Side-chain swaps in an antibody Fv against a Streptomyces prevent-host-death protein

The target is the prevent-host-death protein from Streptomyces: MSLRAAALRTALEHALDEPVHALAIPNGIRIQVPAPDNTDTGRWRAALAALRTADRWGSNDTTDAPEIWAVVQDEVNS

The starting Fv has a heavy chain (HC) and a light chain (LC), each numbered sequentially: VH: QVQLQESGPGLVKPSQTLSLTCSFSGFSLSSSIVGVGWIRQPSGKGLEWLAHIGSKDKKGYNPSLKSRLTISKDTSKNQVSLKITSVTAADTAVYFCAHIDRFTGSLRYWGQGTLVTVSS VL: DIQMTQSTSSLSASVGDRVTITCRASQSISDYANWYQQKPGKAVKLLIYYTDNLFSGVPSRFSGSGSGTDYTLTISSLQQEDFATYFCQQFDGGTFTFGQGTKLEIK

The two are predicted to dock like this:
């Protein structure tokens, strides 16, 4: 897991106070956390600030288990 | 597949109460990041948010209209309702309901709207 | 109460043009800027959320940018189907405010 992905995971765990899962995908990492059952807008704002460091991110709110997710792609430097 | 549909009276007389219902499918209001909101648009004019409701009966109202608005939900029917009291001609508009992603404050899916005319 | 101002009410452009629509908030909205497209007789469509995120199914010629009080929607190469009215919208955690709209017309 890249330094960028590890940093994002840590930032989301801190912001949301929830366990954050990381899954390997082709050329990167998918990070996901269950949507918290909470309307604390401070935690959501901190999570949004962290999510801006991802290559893609969103929420999945049409299932029985809604989640916040992000994708961090591997860097290609050499 | 997310769908929302508004239903309303079409015509309302001044001083009466306007009642609107939003029926939806493809999502649940039990989710902490989901809400349903009401937005209106007078003919040839812009969009005006009215109210929204989310999980655990969390509610928000447009402060300029708050004293006239009541939003409620019936989770068993997948419905959200809005009442607007003491209507005038200024309340003539197309009324939309929309799915809200409360995480970003974006209105992801909109109904097609229902026209309400306030006329004496 | 946060005001959203779209200073241009109407804009004429040709197919293939790059078009920029600007929205100004009366105070900082911390990147809570969303953009919508409305065509007559059609449901309103979300285009961009949280300043620069493309919503599912929206063509990649649409993009957003901005920070603080100034936000921008850009269409990189205008298509015939893009002639519509565009609204910006802010969310401050509890209330929603829309700009008055910018109508994009064929030149």
């Amino acid at each position: 897991m890249s330094l960028r992905a590890a940093a994002l995971r840590t930032a989301l765990e801190h912001a949301l106070d929830e366990p954050v899962h990381a899954l390997a995908i082709p050329n990167g990492i998918r990070i996901q956390v269950p949507a918290p059952d909470n309307t604390d807008t401070g935690r959501w704002r901190a999570a949004l600030a962290a999510l801006r460091t991802a290559d893609r991110w969103g929420s999945n709110d049409t299932t029985d288990a809604p989640e916040i997710w992000a994708v961090v792609q591997d860097e290609v430097n050499s | 597949q997310v769908q929302l549909q508004e239903s309303g009276p079409g015509l309302v007389k001044p001083s009466q109460t306007l009642s609107l219902t939003c029926s939806f499918s493809g999502f649940s209001l039990s989710s902490s990041i989901v809400g349903v909101g009401w937005i209106r648009q007078p003919s040839g004019k812009g969009l005006e948010w009215l109210a929204h409701i989310g999980s655990k009966d969390k509610k928000g109202y447009n402060p300029s209209l708050k004293s006239r608005l009541t939003i409620s939900k019936d989770t068993s029917k997948n419905q959200v309702s809005l009442k607007i009291t003491s209507v005038t001609a200024a309340d003539t508009a197309v009324y939309f309901c929309a799915h809200i992603d409360r995480f970003t404050g974006s209105l992801r899916y909109w109904g097609q709207g229902t026209l309400v005319t306030v006329s004496s | 109460d946060i005001q959203m101002t779209q200073s241009t009410s109407s804009l004429s452009a040709s197919v293939g043009d790059r078009v920029t629509i600007t929205c100004r908030a009366s105070q900082s909205i911390s990147d809570y800027a969303n953009w919508y497209q409305q065509k007559p007789g059609k449901a309103v469509k979300l285009l961009i959320y949280y300043t620069d995120n493309l919503f599912s199914g929206v063509p990649s010629r649409f993009s957003g940018s901005g920070s603080g009080t100034d936000y921008t929607l850009t269409i990189s190469s205008l298509q015939q189907e893009d002639f519509a009215t565009y609204f910006c919208q802010q969310f401050d955690g509890g209330t929603f405010t829309f700009g008055q709209g910018t109508k994009l017309e064929i030149k």

Nothing here rests on a binding measurement, and every structure and effect is a prediction.

The first variant carries HC F103Y in CDR-H3, where phenylalanine lies among target Trp44, Ala47, Leu48, Leu51, Trp57 and Ile68. Predicted binding drops, and the starting design remains the parent, the best design so far and the basis for the next swap. The variant cannot be placed reliably, but its added hydroxyl probably suits this nonpolar pocket poorly.

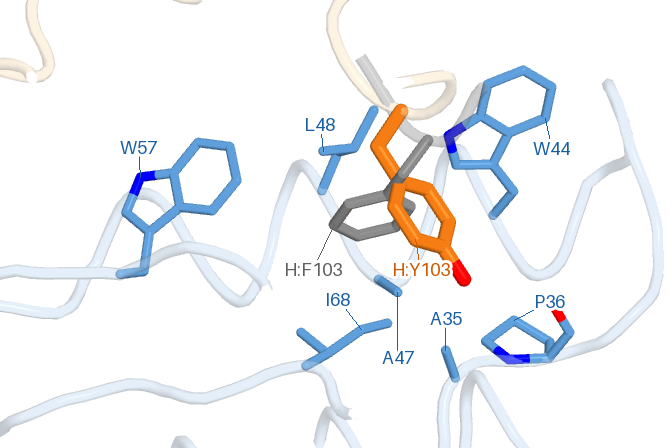
HC F103Y, with the old side chain in gray, the new in orange, and target residues including Trp44, Leu48 and Trp57 in blue. These views use one predicted model apiece and draw its polar contacts as dashes; the text goes by what most predictions agree on, which may be fewer bonds.

LC D92K reverses the charge of a CDR-L3 residue whose backbone hydrogen-bonds to target Arg45. The swap is predicted to be detrimental to binding and is set aside. No dependable structure emerges, although repulsion between lysine and that arginine is a plausible cause.

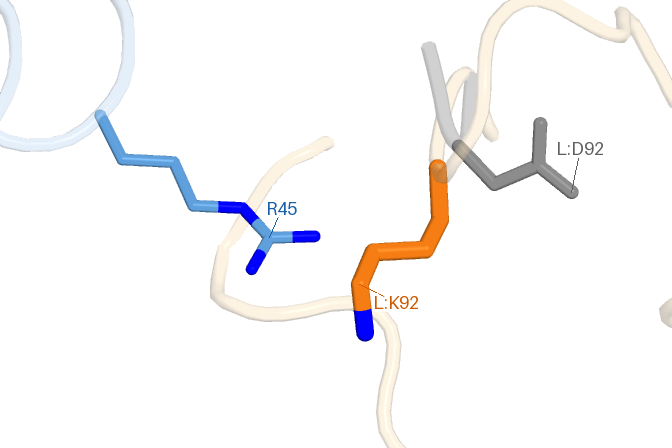
LC D92K beside target Arg45.

HC R102G removes a CDR-H3 side chain resting on target Trp44, while LC Y49N replaces a framework tyrosine that lies against target Trp57 and bonds to its backbone. The modelled grip stays about as it was, and the parent is retained. Both new residues only graze their tryptophans, and LC contacts with target Arg45 disappear. A new hydrogen bond from the HC Phe103 backbone to target Trp44 may compensate.

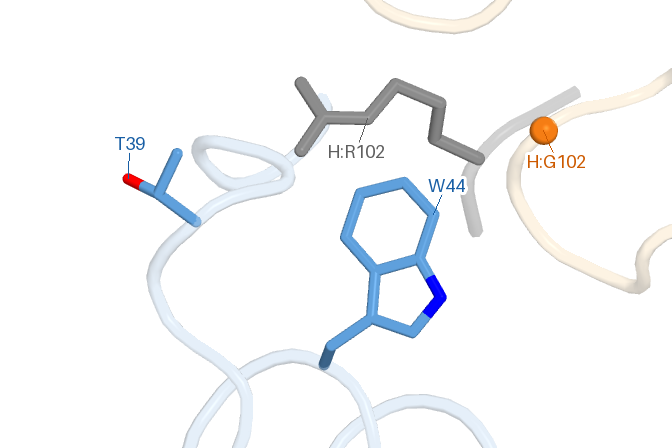
HC R102G with target Thr39 and Trp44.

HC F103K puts lysine in place of the ring seated between target Trp44, Leu48 and Trp57. Computed binding drops sharply, and phenylalanine stays. The bound arrangement is uncertain, but burying a charge among hydrophobic side chains is likely to be costly.

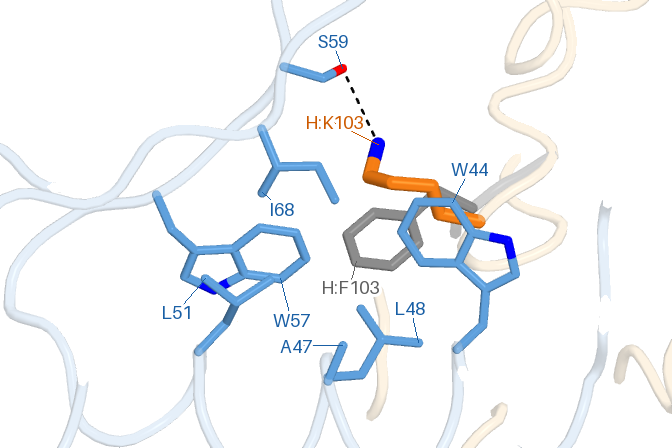
HC F103K amid target Trp44, Leu48, Leu51, Trp57 and Ile68.

HC F103W offers the same pocket a larger aromatic ring. This is predicted to harm binding and is not kept. Without a trustworthy model of the complex, crowding by the indole is only a reasonable guess.

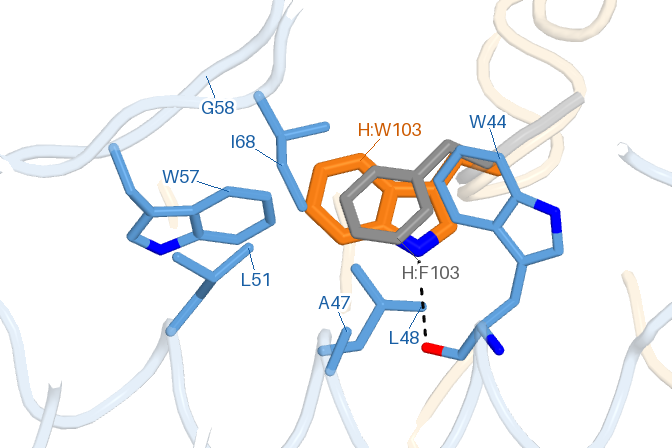
HC F103W with target Trp44, Leu48, Trp57 and Ile68.

In CDR-H1, HC S31I replaces a serine that just reaches target Pro66. The predicted grip tightens, and this variant becomes the parent. Isoleucine settles against target Asp61 and Pro66, suggesting that its branched hydrocarbon covers loop surface that serine is too small to use.

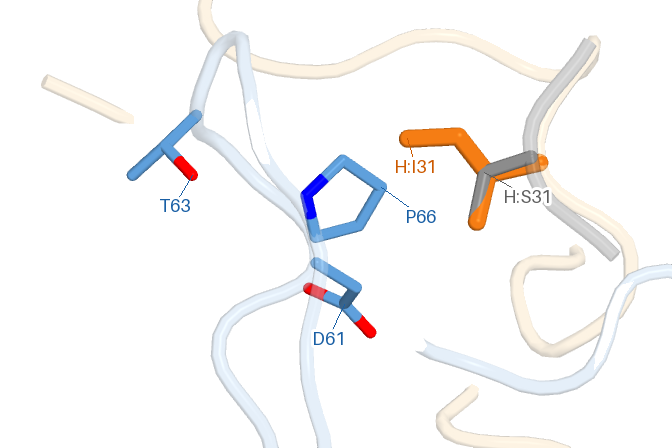
HC S31I near target Asp61, Thr63 and Pro66.

HC R102W exchanges the arginine lying on target Trp44 for tryptophan. Binding falls in the model, so arginine is kept. The new ring meets the same target residue, and the contacts do not explain the loss.

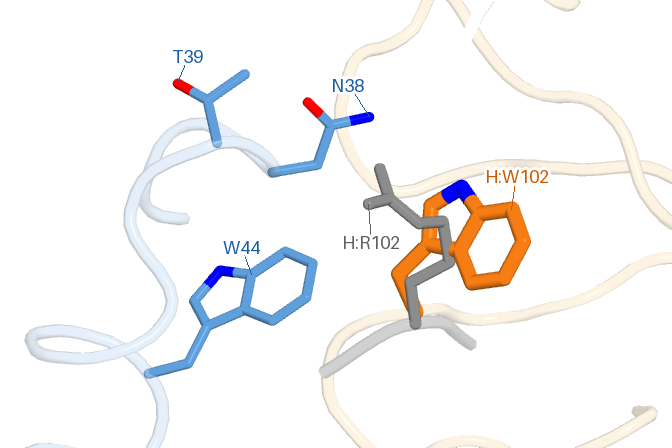
HC R102W with target Asn38, Thr39 and Trp44.

HC T104Y enlarges a CDR-H3 residue that sits against target Trp57. The swap is predicted to be highly detrimental to binding and is discarded. The variant has no reliable placement; a site that accommodates threonine may simply lack room for a phenol ring.

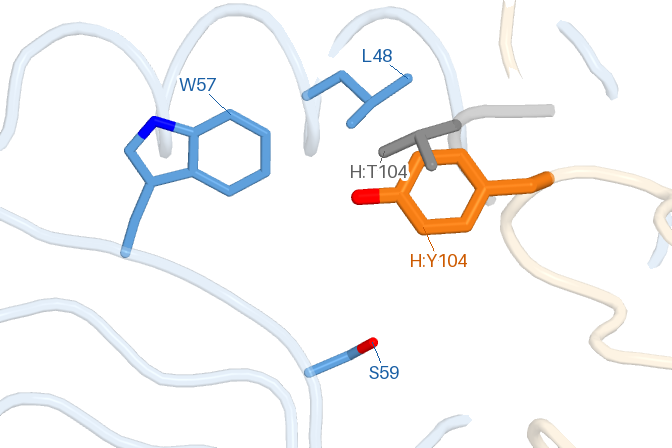
HC T104Y with target Leu48, Trp57 and Ser59.

LC I29D introduces an acid at a CDR-L1 position with no lasting target contact. The computed grip tightens, and the swap is carried forward. Aspartate only brushes target Arg45, but its neighbours shift. The LC Asp31 backbone gains a hydrogen bond to target Arg52, LC Tyr32 leaves target Arg45 and Leu48, and LC Asp52 loses its salt bridge to target Arg52. Added negative charge near these arginines may account for the gain, which the contacts alone do not explain.

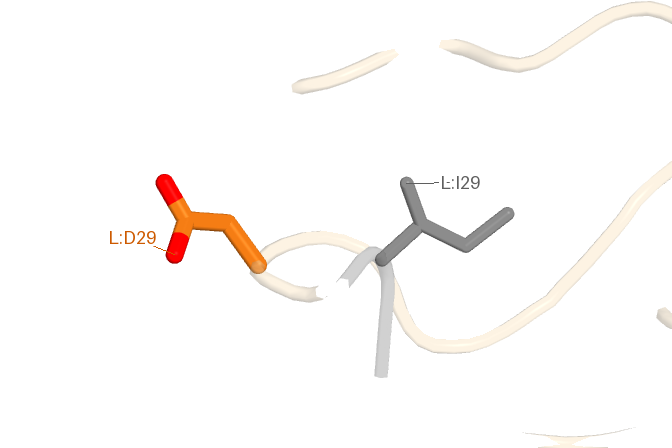
LC I29D, with no target residue near enough to be drawn.

HC R102N places a short amide where arginine leans on target Trp44. Predicted binding drops steeply, leaving the parent unchanged, and no clear bound structure results. Lost packing is unlikely to be the whole reason, since glycine is tolerated here alongside LC Y49N. Asparagine may instead disturb the shape of the loop.

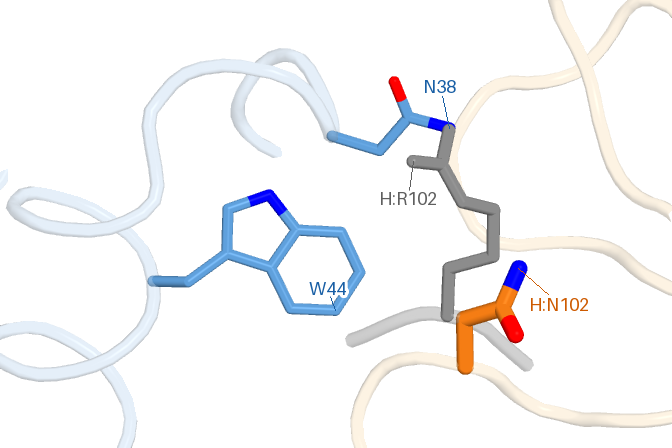
HC R102N with target Asn38 and Trp44.

HC F103V shrinks the residue in the hydrophobic pocket, and LC G93K adds a charge at a CDR-L3 position without a steady partner. Together they are predicted to impair binding, and neither is kept. Valine reaches target Trp44, Ser59 and Ile68 but gives up Ala47, Leu48, Leu51 and Trp57, while the lysine finds no stable contact. An underfilled pocket is the likelier cause, though the swaps are not tested apart.

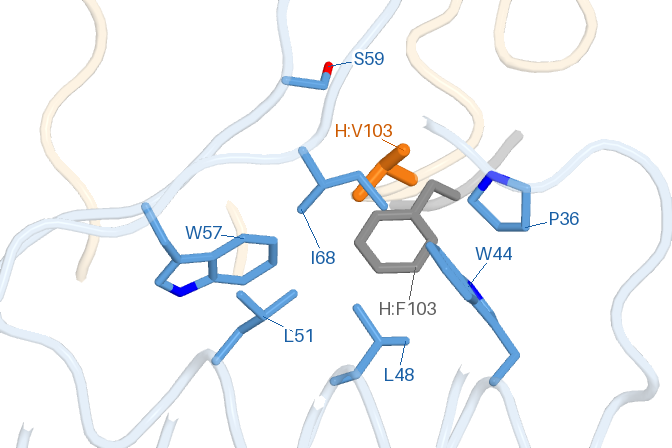
HC F103V with target Trp44, Leu48, Trp57, Ser59 and Ile68.

HC K58D alters a CDR-H2 residue with no persistent contact, and HC D101N neutralizes a CDR-H3 aspartate that bonds to target Ser59 close to target Asp61. The modelled grip tightens, and both swaps enter the parent. HC Asn101 hydrogen-bonds to both target residues, whereas HC Asp58 merely skims target Thr39. Replacing repulsion between acids with a hydrogen bond is an attractive explanation, but the gain belongs to the pair.

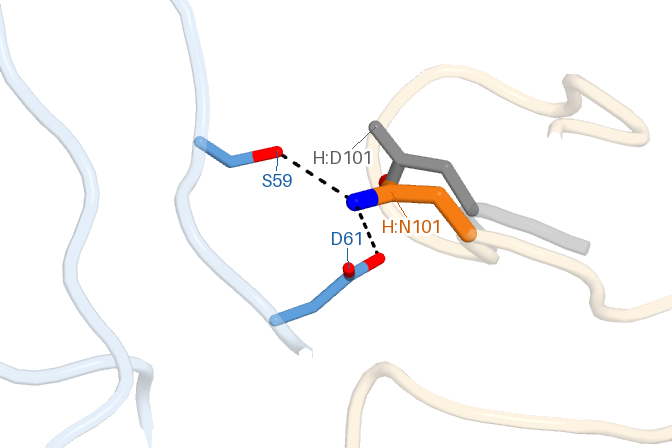
HC D101N with target Ser59 and Asp61.

HC G26H and HC I33H put histidines in place of a glycine at the edge of target Thr62 and a CDR-H1 isoleucine against target Ala35, Pro36, Trp44 and Asp61. Computed binding falls greatly, and the parent stands. HC His26 remains peripheral, while HC His33 trades target Ala35 and Pro36 for Pro66. A polar ring may fit this largely nonpolar patch badly, although either swap could contribute.

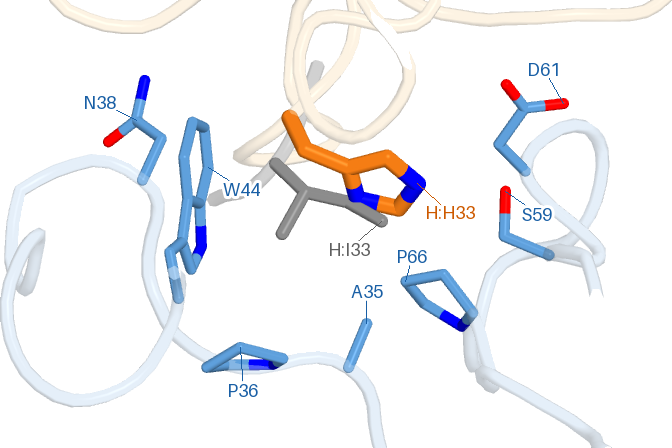
HC I33H with target Ala35, Pro36, Trp44, Asp61 and Pro66.

HC I33F replaces the same isoleucine, and HC R102M replaces the arginine on target Trp44. The combination is predicted to be detrimental to binding and is dropped. Both positions keep their partners, but HC Phe103 loses its packing against target Trp57, so the pair may unsettle the neighbouring pocket.

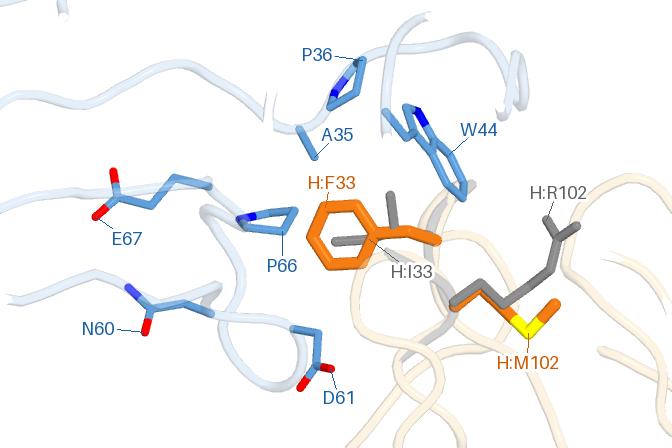
HC I33F and HC R102M with target Ala35, Pro36, Trp44 and Asp61.

HC R102L changes the contact with target Trp44 again, while HC R108H replaces a CDR-H3 arginine that bonds to the side chain and backbone of target Ser59 and forms a salt bridge with target Asp61. The expected grip loosens, and both arginines stay. Leucine still meets the tryptophan, but histidine holds only a hydrogen bond to target Asp61, and CDR-H1 contacts rearrange. The thinner polar network probably contributes.

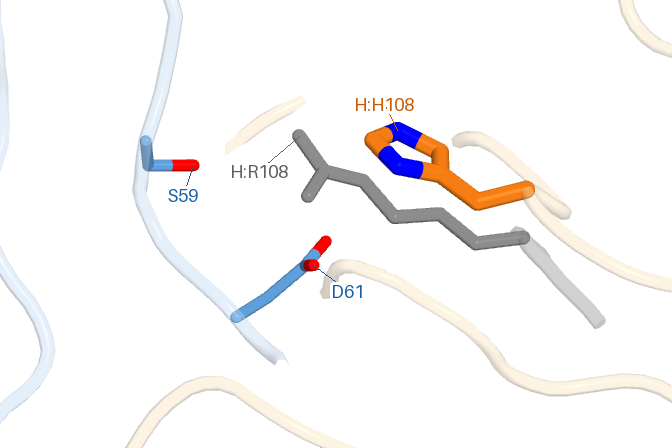
HC R108H with target Ser59 and Asp61.

LC Y50K substitutes lysine for a CDR-L2 tyrosine covering target Leu48 and Trp57. Binding drops severely in the model, and tyrosine is retained. The variant's position on the target is unresolved, but a flexible cation seems a poor match for hydrophobic surface close to target Arg52.

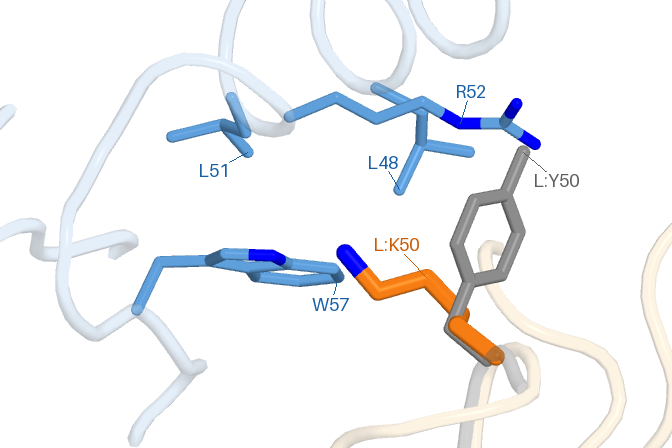
LC Y50K laid onto the parent's pose, with target Leu48, Leu51, Arg52 and Trp57.

HC R108N shortens the arginine spanning target Ser59 and Asp61, and LC N53A trims a CDR-L2 asparagine that touches and hydrogen-bonds to target Trp57. The pair is predicted to weaken binding and is not adopted. HC Asn108 keeps only a hydrogen bond to target Asp61, and HC His99 loses its own bond to that acid. LC Ala53 meets the tryptophan without bonding to it. Polar losses on either chain could be responsible.

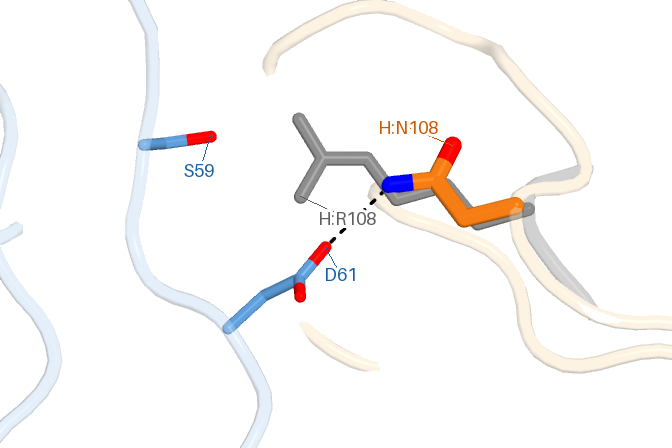
HC R108N with target Ser59 and Asp61.

LC Y32D replaces a CDR-L1 tyrosine that now scarcely reaches target Arg52. The predicted grip is essentially unchanged, and the parent is kept. Aspartate makes no steady contact, the LC Asp31 backbone loses its bond to target Arg52, and HC Lys56 gains contact with target Thr39. The ring appears dispensable in this parent.

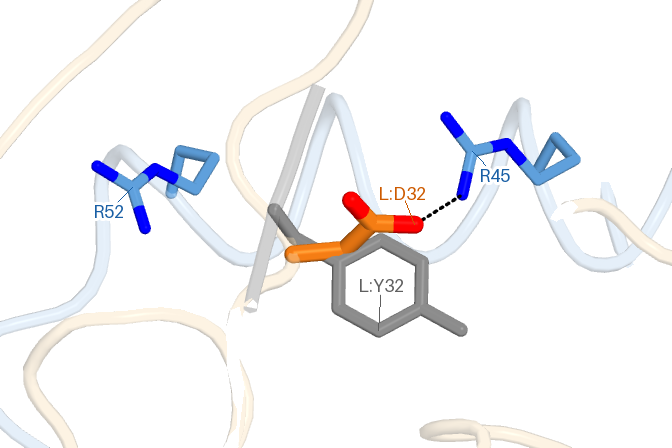
LC Y32D with target Arg45 and Arg52.

The best design overall combines HC S31I, K58D and D101N with LC I29D. It has a confidently modelled interface and is predicted to bind far better than the start: VH: QVQLQESGPGLVKPSQTLSLTCSFSGFSLSISIVGVGWIRQPSGKGLEWLAHIGSKDDKGYNPSLKSRLTISKDTSKNQVSLKITSVTAADTAVYFCAHINRFTGSLRYWGQGTLVTVSS VL: DIQMTQSTSSLSASVGDRVTITCRASQSDSDYANWYQQKPGKAVKLLIYYTDNLFSGVPSRFSGSGSGTDYTLTISSLQQEDFATYFCQQFDGGTFTFGQGTKLEIK

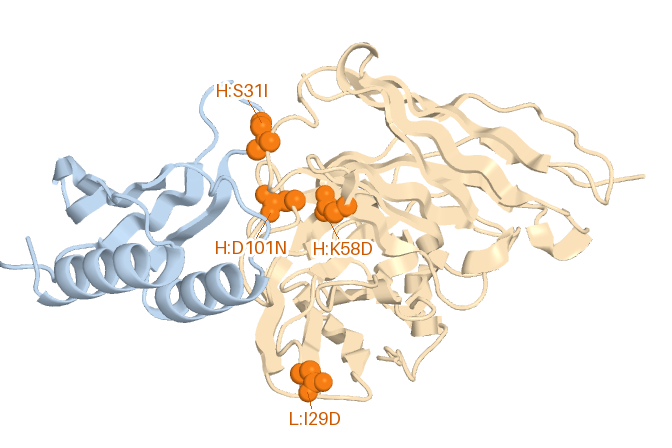
The final complex, with the target in pale blue, the binder in pale orange and the side chains that differ from the start as orange spheres.

The predictions favor a binder that fills the pocket between target Trp44, Leu48 and Trp57 with phenylalanine at HC 103, flanked by compact HC Thr104 and aromatic LC Tyr50. They favor isoleucine at HC 31 and 33, against target Pro66 and Pro36 respectively. No variant with a replacement for HC Arg102 improves on its parent, though glycine is tolerated in one pairing.

Around target Ser59 and Asp61, the preferred partners are hydrogen-bond donors and a positive charge, supplied by HC His99, Asn101 and Arg108. Near target Arg45 and Arg52, the favored design carries acids at LC 29, 31 and 92, although another at LC 32 adds nothing. The predictions argue against lysine on the hydrophobic face or beside the target arginines, against extra bulk at HC 103 and 104, and, less certainly, against an acid facing target Asp61.